# Designing an antibody Fv against a YcgL domain-containing protein

The target, a YcgL domain-containing protein from Gammaproteobacteria: MDIKVLAGNRKADTYLFVAADKDIDELPEALLALLGELRDVLEMDLTEGRQLVRCSGAEVLASIAEVGYYLQMPPAEYTNS

The starting Fv, with heavy (HC) and light (LC) chains each numbered sequentially: VH: QVQLVQSGAEVKKPGESVKVSCKASGYSDNYFGIHWVRQAPGQGLEWMGWISVYYGVTQYNEKFKGRVTITADKSTSTAYMELSSLRSEDTAVYYCARGTYKDNYWGQGTTVTVSS VL: DIQMTQSPSSLSASVGDRVTITCKASQNIYLFLAWYQQKPGKAPKLLISSASTLQSGVPSRFSGSGSGTDFTLTISSLQPEDFATYFCQQDFGYPYTFGQGTKVEIK

In silico complex, binder last:
Amino acid sequence: MDIKVLAGNRKADTYLFVAADKDIDELPEALLALLGELRDVLEMDLTEGRQLVRCSGAEVLASIAEVGYYLQMPPAEYTNS
Amino acid sequence: QVQLVQSGAEVKKPGESVKVSCKASGYSDNYFGIHWVRQAPGQGLEWMGWISVYYGVTQYNEKFKGRVTITADKSTSTAYMELSSLRSEDTAVYYCARGTYKDNYWGQGTTVTVSS
Amino acid sequence: DIQMTQSPSSLSASVGDRVTITCKASQNIYLFLAWYQQKPGKAPKLLISSASTLQSGVPSRFSGSGSGTDFTLTISSLQPEDFATYFCQQDFGYPYTFGQGTKVEIK
């Protein structure tokens, strides 16, 4: 699947993975409010067997299929401040 | 029309296991997830976990980890929840639910009664 | 785990009354809150997502508000079909958790 990775201006080290053709206006209001203004970070062809730094391709694709996005929060030491 | 149909009611003894099925129909693919939620008599709702039917990815409520196993058969669009080492406090209605980014559907519930 | 606490646990009201139910989260969940309605012997029904987004087919007398830790479900003019138990649920973090419920009964 062709995906894009976005970042918001309200939450540091937080990345949003969506299908490359995803209409951002269709994302949940809670998510858009959390992230603020979104900017493109990268695009990639993601397969379920691909291993990413913090997760698997299967985890990302499963979340996108379920809710339309995968939200990658900072590692636990960042979120437990 | 999307439907979630669960297996029938079960009566179990303490120490036994139960496996509840949830068949999804009326959907054009199997890329959805199934959540499991239970409700003891007169009590609130308790999220047990979920599975991606196609990808097999799971998340569990730590409360049930070690006793609950959630599986799926993507060829039949069916999810399963197995709860082992049953106790009387596991007596509840067990629901499967499907959420997409736009929809929310629930199965009819499966009553599991655990009594000596 | 994020604990969700509802108030009141039950209430009695008449048709036409304005009903307010509150839900408090043990930590900031931003807008990641849903409201469900459940009638006896039935599965829950999603009414509101993202704290205030009304689901398709849900009457406009239902509204949600709040953010962070304090949330409110309002029924502006209670109807006979609204006598049910209402639950809030957070979907900010695993495990997802529900409030204990608020039973709305006929006075």
């Amino acid at each position: 699947m062709d995906i894009k990775v976005l970042a918001g201006n309200r939450k540091a080290d937080t990345y949003l993975f969506v299908a490359a053709d995803k209409d951002i206006d269709e994302l949940p209001e809670a998510l858009l409010a959390l992230l603020g203004e979104l900017r493109d970070v990268l695009e990639m062809d993601l397969t379920e067997g691909r291993q990413l730094v913090r997760c698997s391709g299967a985890e990302v694709l499963a979340s996108i299929a379920e809710v339309g996005y995968y939200l990658q929060m900072p590692p636990a030491e960042y979120t437990n401040s | 029309q999307v439907q979630l149909v669960q297996s029938g009611a079960e009566v179990k003894k303490p120490g036994e296991s139960v496996k509840v099925s949830c068949k999804a129909s009326g959907y054009s693919d199997n890329y959805f997830g199934i959540h499991w939620v239970r409700q003891a008599p007169g009590q609130g709702l308790e999220w047990m976990g979920w599975i991606s039917v196609y990808y097999g990815v799971t998340q569990y409520n730590e409360k049930f980890k070690g006793r609950v196993t959630i599986t799926a058969d993507k060829s039949t669009s069916t999810a399963y929840m197995e709860l082992s080492s049953l106790r009387s406090e596991d007596t509840a209605v067990y629901y499967c639910a499907r959420g997409t980014y736009k929809d929310n559907y629930w199965g009819q519930g499966t009553t599991v009664t655990v009594s000596s | 785990d994020i604990q969700m606490t509802q108030s009141p646990s039950s209430l009695s009201a008449s048709v036409g009354d304005r009903v307010t139910i509150t839900c408090k989260a043990s930590q900031n969940i931003y807008l990641f809150l849903a409201w469900y309605q459940q009638k006896p012997g039935k599965a829950p029904k999603l009414l509101i997502s993202s704290a205030s987004t009304l689901q398709s087919g849900v009457p406009s007398r239902f509204s949600g508000s709040g953010s962070g830790t304090d949330f409110t479900l309002t029924i502006s003019s209670l109807q006979p079909e609204d006598f049910a138990t209402y639950f809030c649920q957070q979907d900010f973090g695993y495990p997802y958790t529900f409030g204990q419920g608020t039973k709305v009964e006929i006075k």

All structures and binding outcomes here are computed predictions, not assay results.

## Step 1: HC S52T/Y101R

HC Ser52 grazes target Ala62, and HC Tyr101 lightly touches target Glu26 and Val67. As a result of S52T/Y101R, much predicted affinity is lost. The variant has no reliable pose, and the effects of the added methyl group and the lost ring cannot be separated.

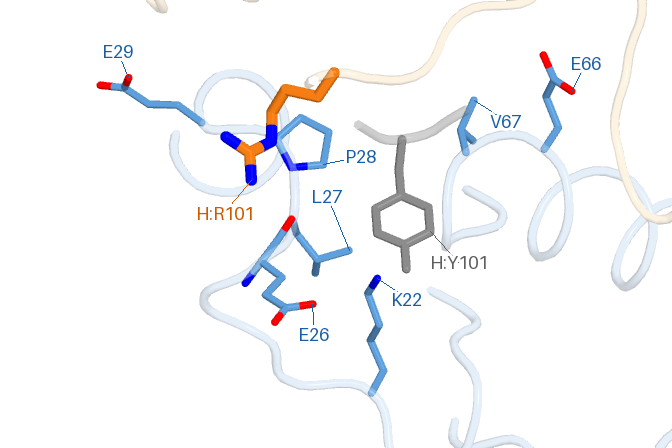
HC Y101R on the earlier pose near target Glu26 and Val67, with the old side chain gray, the new one orange and target residues blue. Dashes in these pictures mark polar contacts in a single prediction; the text counts only contacts that most of the models share.

## Step 2: LC F32I

LC Phe32 packs against target Ala30, Leu31 and Leu34. For the F32I variant, predicted binding is far worse. No convincing complex emerges. Isoleucine is also hydrophobic, but its shorter, branched side chain probably cannot cover this helical patch as a flat ring does.

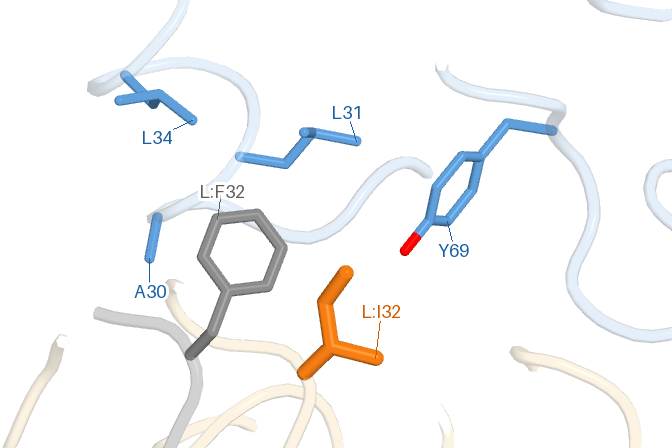
LC F32I beside target Ala30, Leu31 and Leu34.

## Step 3: HC Y101F, LC G93I

HC Tyr101 skims target Glu26 and Val67, while LC Gly93 has no lasting contact. With both replacements, the binder is predicted to bind more strongly, and it becomes the baseline. Phe101 rests on target Leu27 and Pro28, and Ile93 just reaches target Met73 and Glu77. Extra nonpolar contact at either site could account for the gain.

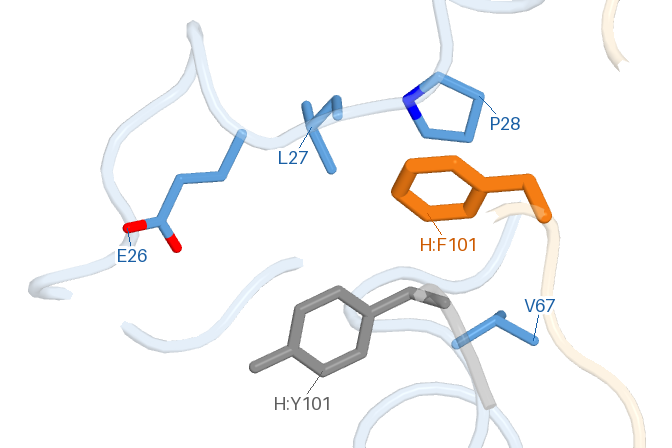
HC Y101F near target Leu27 and Pro28, with the old binder laid onto the new pose.

## Step 4: LC F32M/F92K

LC Phe32 covers target Ala30, Leu31 and Leu34, and LC Phe92 lies against target Met73. The F32M/F92K variant is expected to show far weaker binding than the baseline. It cannot be placed with confidence. Exchanging two rings for flexible chains, one charged, plausibly undermines hydrophobic packing, though either replacement could be responsible.

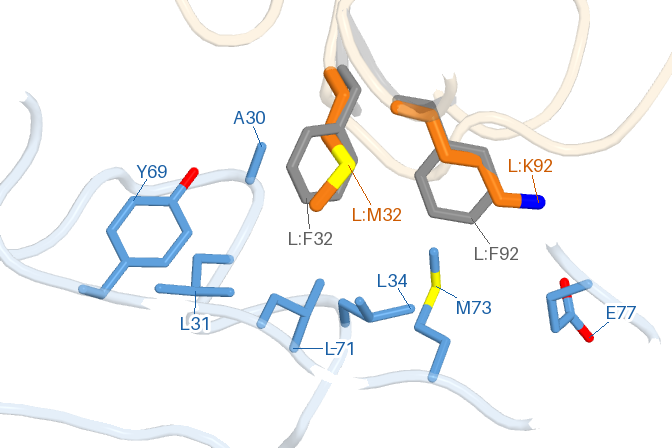
LC F32M/F92K on the earlier pose, near target Leu31, Leu34 and Met73.

## Step 5: HC F101Y, LC Y30E

HC Phe101 sits on target Leu27 and Pro28. LC Tyr30 hydrogen-bonds to target Lys11 and packs against it and Leu34. As a result of these replacements, predicted affinity is essentially neither gained nor lost, so the baseline stays.

Tyr101 keeps the ring's contacts and adds packing and a backbone hydrogen bond at target Glu26. LC Glu30 forms a salt bridge with target Lys11 and still meets Leu34, perhaps standing in for tyrosine in both roles.

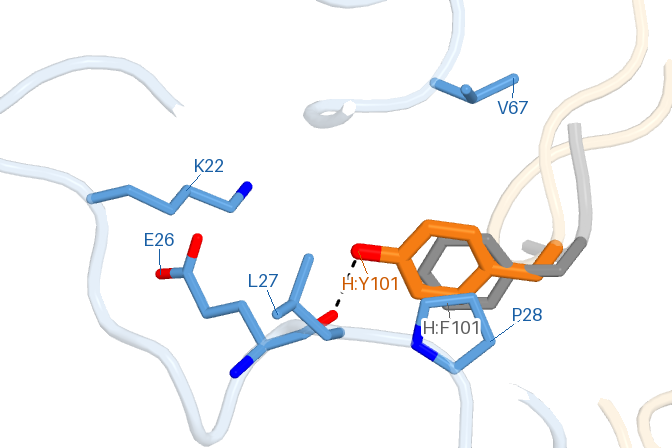
HC F101Y beside target Glu26, Leu27 and Pro28.

## Step 6: LC Q27N/S50P

LC Gln27 brushes target Asn80 and Ser81. LC Ser50 packs against target Glu29 and Ala30 and hydrogen-bonds to the Ala30 backbone. For the Q27N/S50P variant, modelled binding is worse.

Asn27 only grazes target Asn80, and Pro50 retains just the Ala30 packing. LC Leu31 and Phe92 pick up target Glu29 and Leu34, respectively, while HC Phe101 loses target Leu27. Proline cannot donate a hydrogen bond, a likely cost, although neither replacement is tested alone.

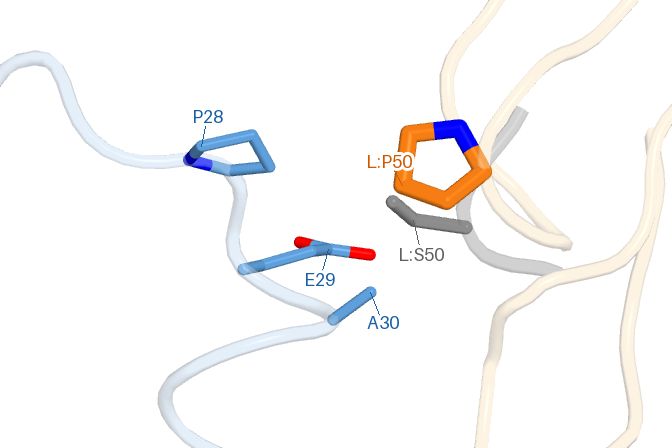
LC S50P next to target Glu29 and Ala30.

## Step 7: HC K102L

HC Lys102, in CDR-H3, makes only slight contact with target Glu26. If the binder is edited by K102L, it is predicted to bind far less strongly. No dependable pose remains. So light a contact does not explain the loss, though the charge may matter near this acidic stretch of the target.

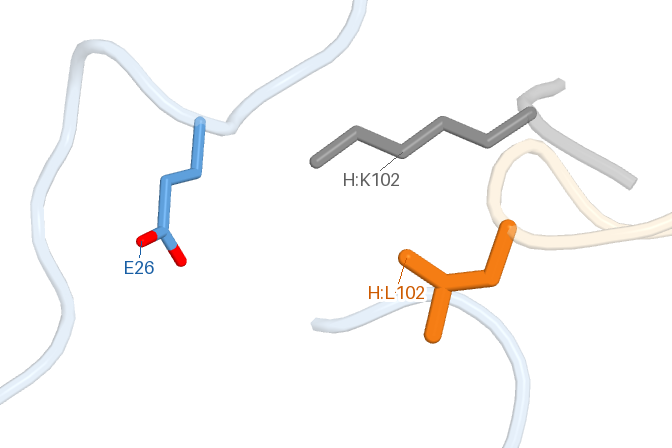
HC K102L on the earlier pose, near target Glu26.

## Step 8: LC L31K

LC Leu31 leans on target Ala30. The L31K variant is expected to show binding on par with the baseline, and is not kept. Lys31 preserves the contact, probably through the hydrocarbon part of its side chain, and HC Lys102 now packs against target Glu26.

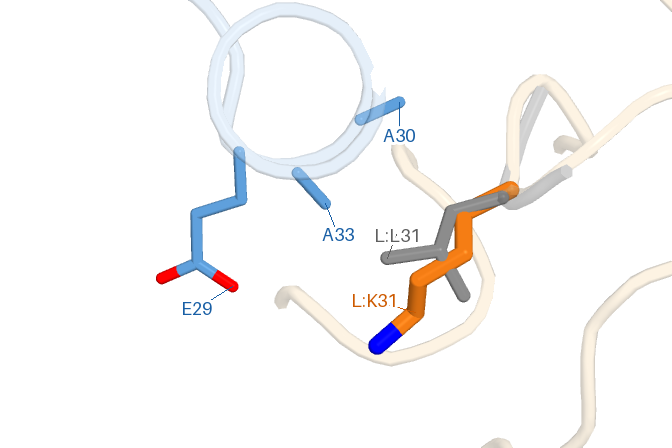
LC L31K near target Glu29, Ala30 and Ala33.

## Step 9: HC Y31K/F101Y

HC Tyr31 packs against target Ala65, and HC Phe101 against target Leu27 and Pro28. As a result of Y31K/F101Y, predicted affinity is gained, and both replacements enter the baseline.

Lys31 only skims target Ala65 and Glu66. The restored Tyr101 contacts target Pro28 and Val67 and hydrogen-bonds to the Val67 backbone. That bond may help, as may a positive charge near Glu66, but the step does not distinguish them.

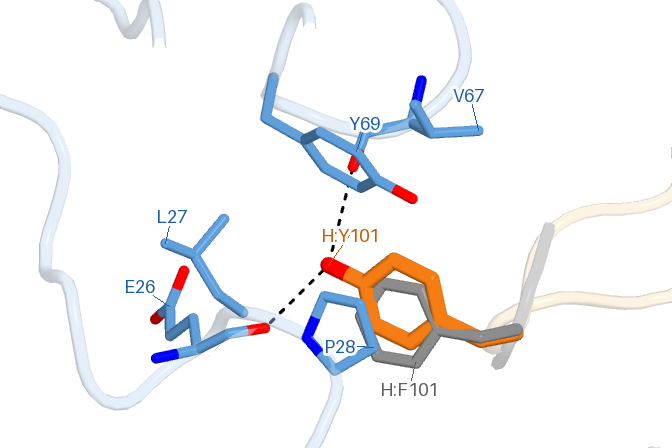
HC F101Y among target Leu27, Pro28 and Val67.

## Step 10: HC G99M

HC Gly99, in CDR-H3, is in marginal contact with target Glu66. For the G99M variant, the interface is predicted to bind better, making this the baseline. Met99 has no persistent target contact, but neighboring HC Arg98 gains a salt bridge with target Glu66. The benefit therefore seems indirect, perhaps because replacing a flexible glycine settles the loop.

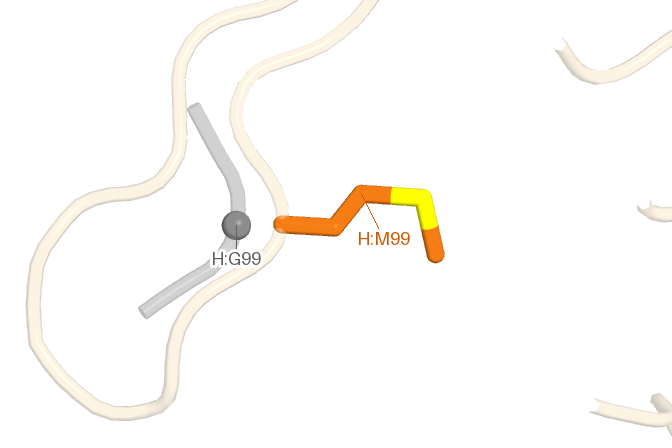
HC G99M, with no target residue close enough to be drawn.

## Step 11: LC Y30L/L31E

LC Tyr30 hydrogen-bonds to target Lys11 and rests on Leu34, while LC Leu31 contacts target Ala30. If the binder is edited by Y30L/L31E, it is expected to bind much less strongly. Its placement becomes uncertain. Leucine offers no polar partner for target Lys11, and the new glutamate may be repelled by target Glu29; either could contribute.

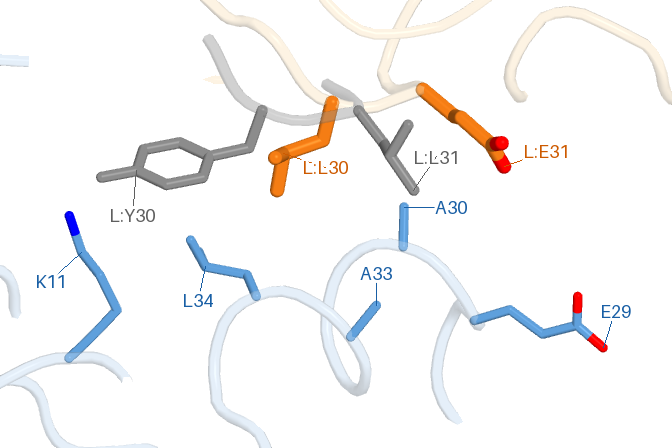
LC Y30L/L31E near target Lys11, Glu29, Ala30 and Leu34.

## Step 12: LC Y30S

LC Tyr30 spans target Lys11 and Leu34. The Y30S variant is predicted to show far weaker binding than the baseline.

Ser30 still touches target Leu34 but appears too short to reach Lys11. LC Ser50 loses its hydrogen bond and packing at target Ala30, and LC Thr53 its hydrogen bond to target Glu29. New contacts from LC Leu31 to target Glu29 and LC Phe92 to target Leu34 do not compensate. Tyr30 may thus help position the whole light chain.

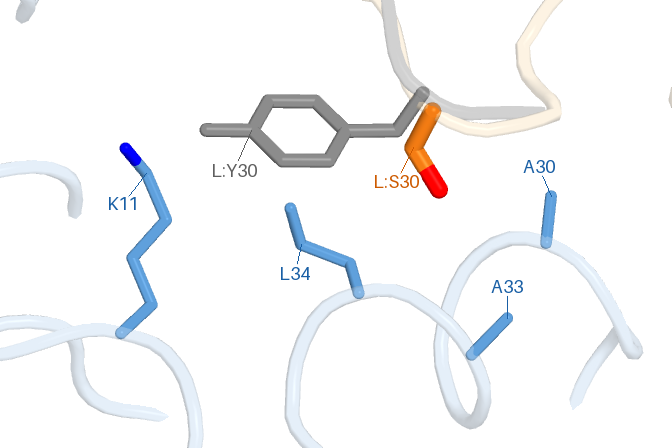
LC Y30S beside target Lys11 and Leu34.

## Step 13: HC D29S/Y101H

HC Asp29 has no stable target contact. In the current baseline, HC Tyr101 hydrogen-bonds to the target Glu26 backbone and packs against Pro28 and Val67. As a result of D29S/Y101H, predicted affinity hardly changes, and the baseline stands.

Ser29 likewise makes no steady contact. His101 loses target Val67 but keeps the hydrogen bond and the Pro28 packing, suggesting that a smaller polar ring can serve here.

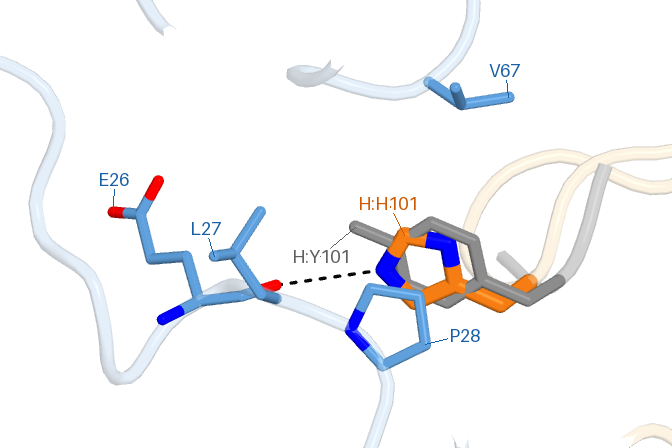
HC Y101H near target Glu26, Pro28 and Val67.

## Step 14: LC F32Y

LC Phe32 lies across target Ala30, Leu31 and Leu34. For the F32Y variant, computed binding is far worse. No trustworthy pose is found. The only addition is a hydroxyl, which may crowd the patch or be buried without a partner. Together with F32I, this suggests a site selective for phenylalanine.

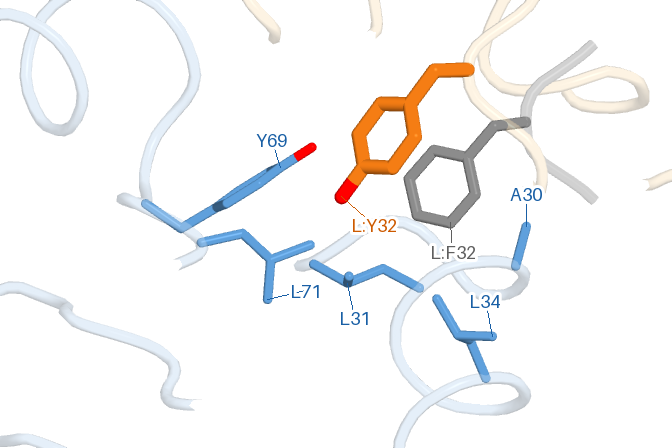
LC F32Y beside target Leu31, Leu34, Tyr69 and Leu71.

## Step 15: HC Y55A, LC Y30K

HC Tyr55 packs against target Glu48, Leu61 and Ala62, and LC Tyr30 engages target Lys11 and Leu34. With both replacements, the binder is predicted to bind far less strongly. The complex has no well-defined arrangement. Alanine removes a broad packing surface, and lysine would put a like charge near target Lys11, but their shares of the loss are unknown.

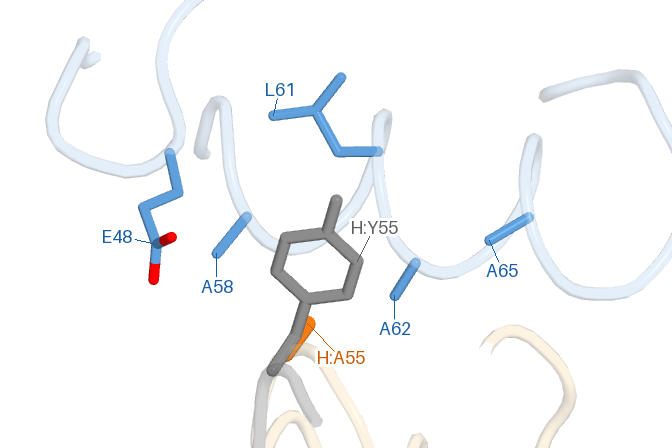
HC Y55A on the earlier pose, near target Glu48, Leu61 and Ala62.

## The resulting design

The best design is the step 10 baseline, carrying HC Y31K/G99M and LC G93I, with HC Tyr101 restored. Its predicted binding is far better than that of the starting Fv, and its modelled interface is moderately confident.

Final sequence: VH: QVQLVQSGAEVKKPGESVKVSCKASGYSDNKFGIHWVRQAPGQGLEWMGWISVYYGVTQYNEKFKGRVTITADKSTSTAYMELSSLRSEDTAVYYCARMTYKDNYWGQGTTVTVSS VL: DIQMTQSPSSLSASVGDRVTITCKASQNIYLFLAWYQQKPGKAPKLLISSASTLQSGVPSRFSGSGSGTDFTLTISSLQPEDFATYFCQQDFIYPYTFGQGTKVEIK

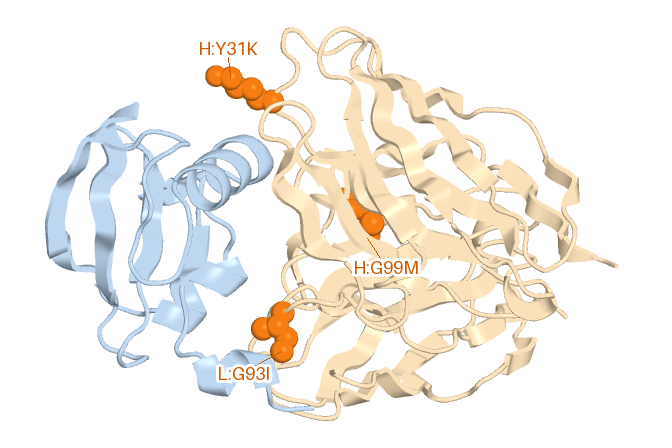
The whole final complex, with the target pale blue, the binder pale orange and side chains that differ from the start as orange spheres.

## What this target wants from a binder

On the light chain, the predictions favor LC Phe32 over target Ala30, Leu31 and Leu34. LC position 30 appears to need a long side chain that can pair with target Lys11: tyrosine, or possibly glutamate. LC Ser50 and Thr53 supply hydrogen bonds to the target Ala30 backbone and Glu29, while hydrophobic LC Phe92 and Ile93 meet target Met73 and Tyr78. LC position 31 accepts leucine or lysine.

On the heavy chain, they favor surrounding target Glu66 with the HC Gly33 backbone, Trp50, Thr100 and the Arg98 salt bridge that appears with Met99. HC Tyr55 and Val57 pack along the target helix around Ala62. HC position 101 suits an aromatic ring against target Pro28, and HC Lys102 is worth keeping despite the nearby like charge of target Lys22.

The clearest replacements to avoid are LC F32I, F32Y and Y30S and HC K102L, each predicted to weaken binding sharply on its own. Removing the rings at HC Tyr55, HC Tyr101 or LC Phe92, or introducing LC Pro50 or Glu31, also looks risky, though that evidence comes only from paired replacements.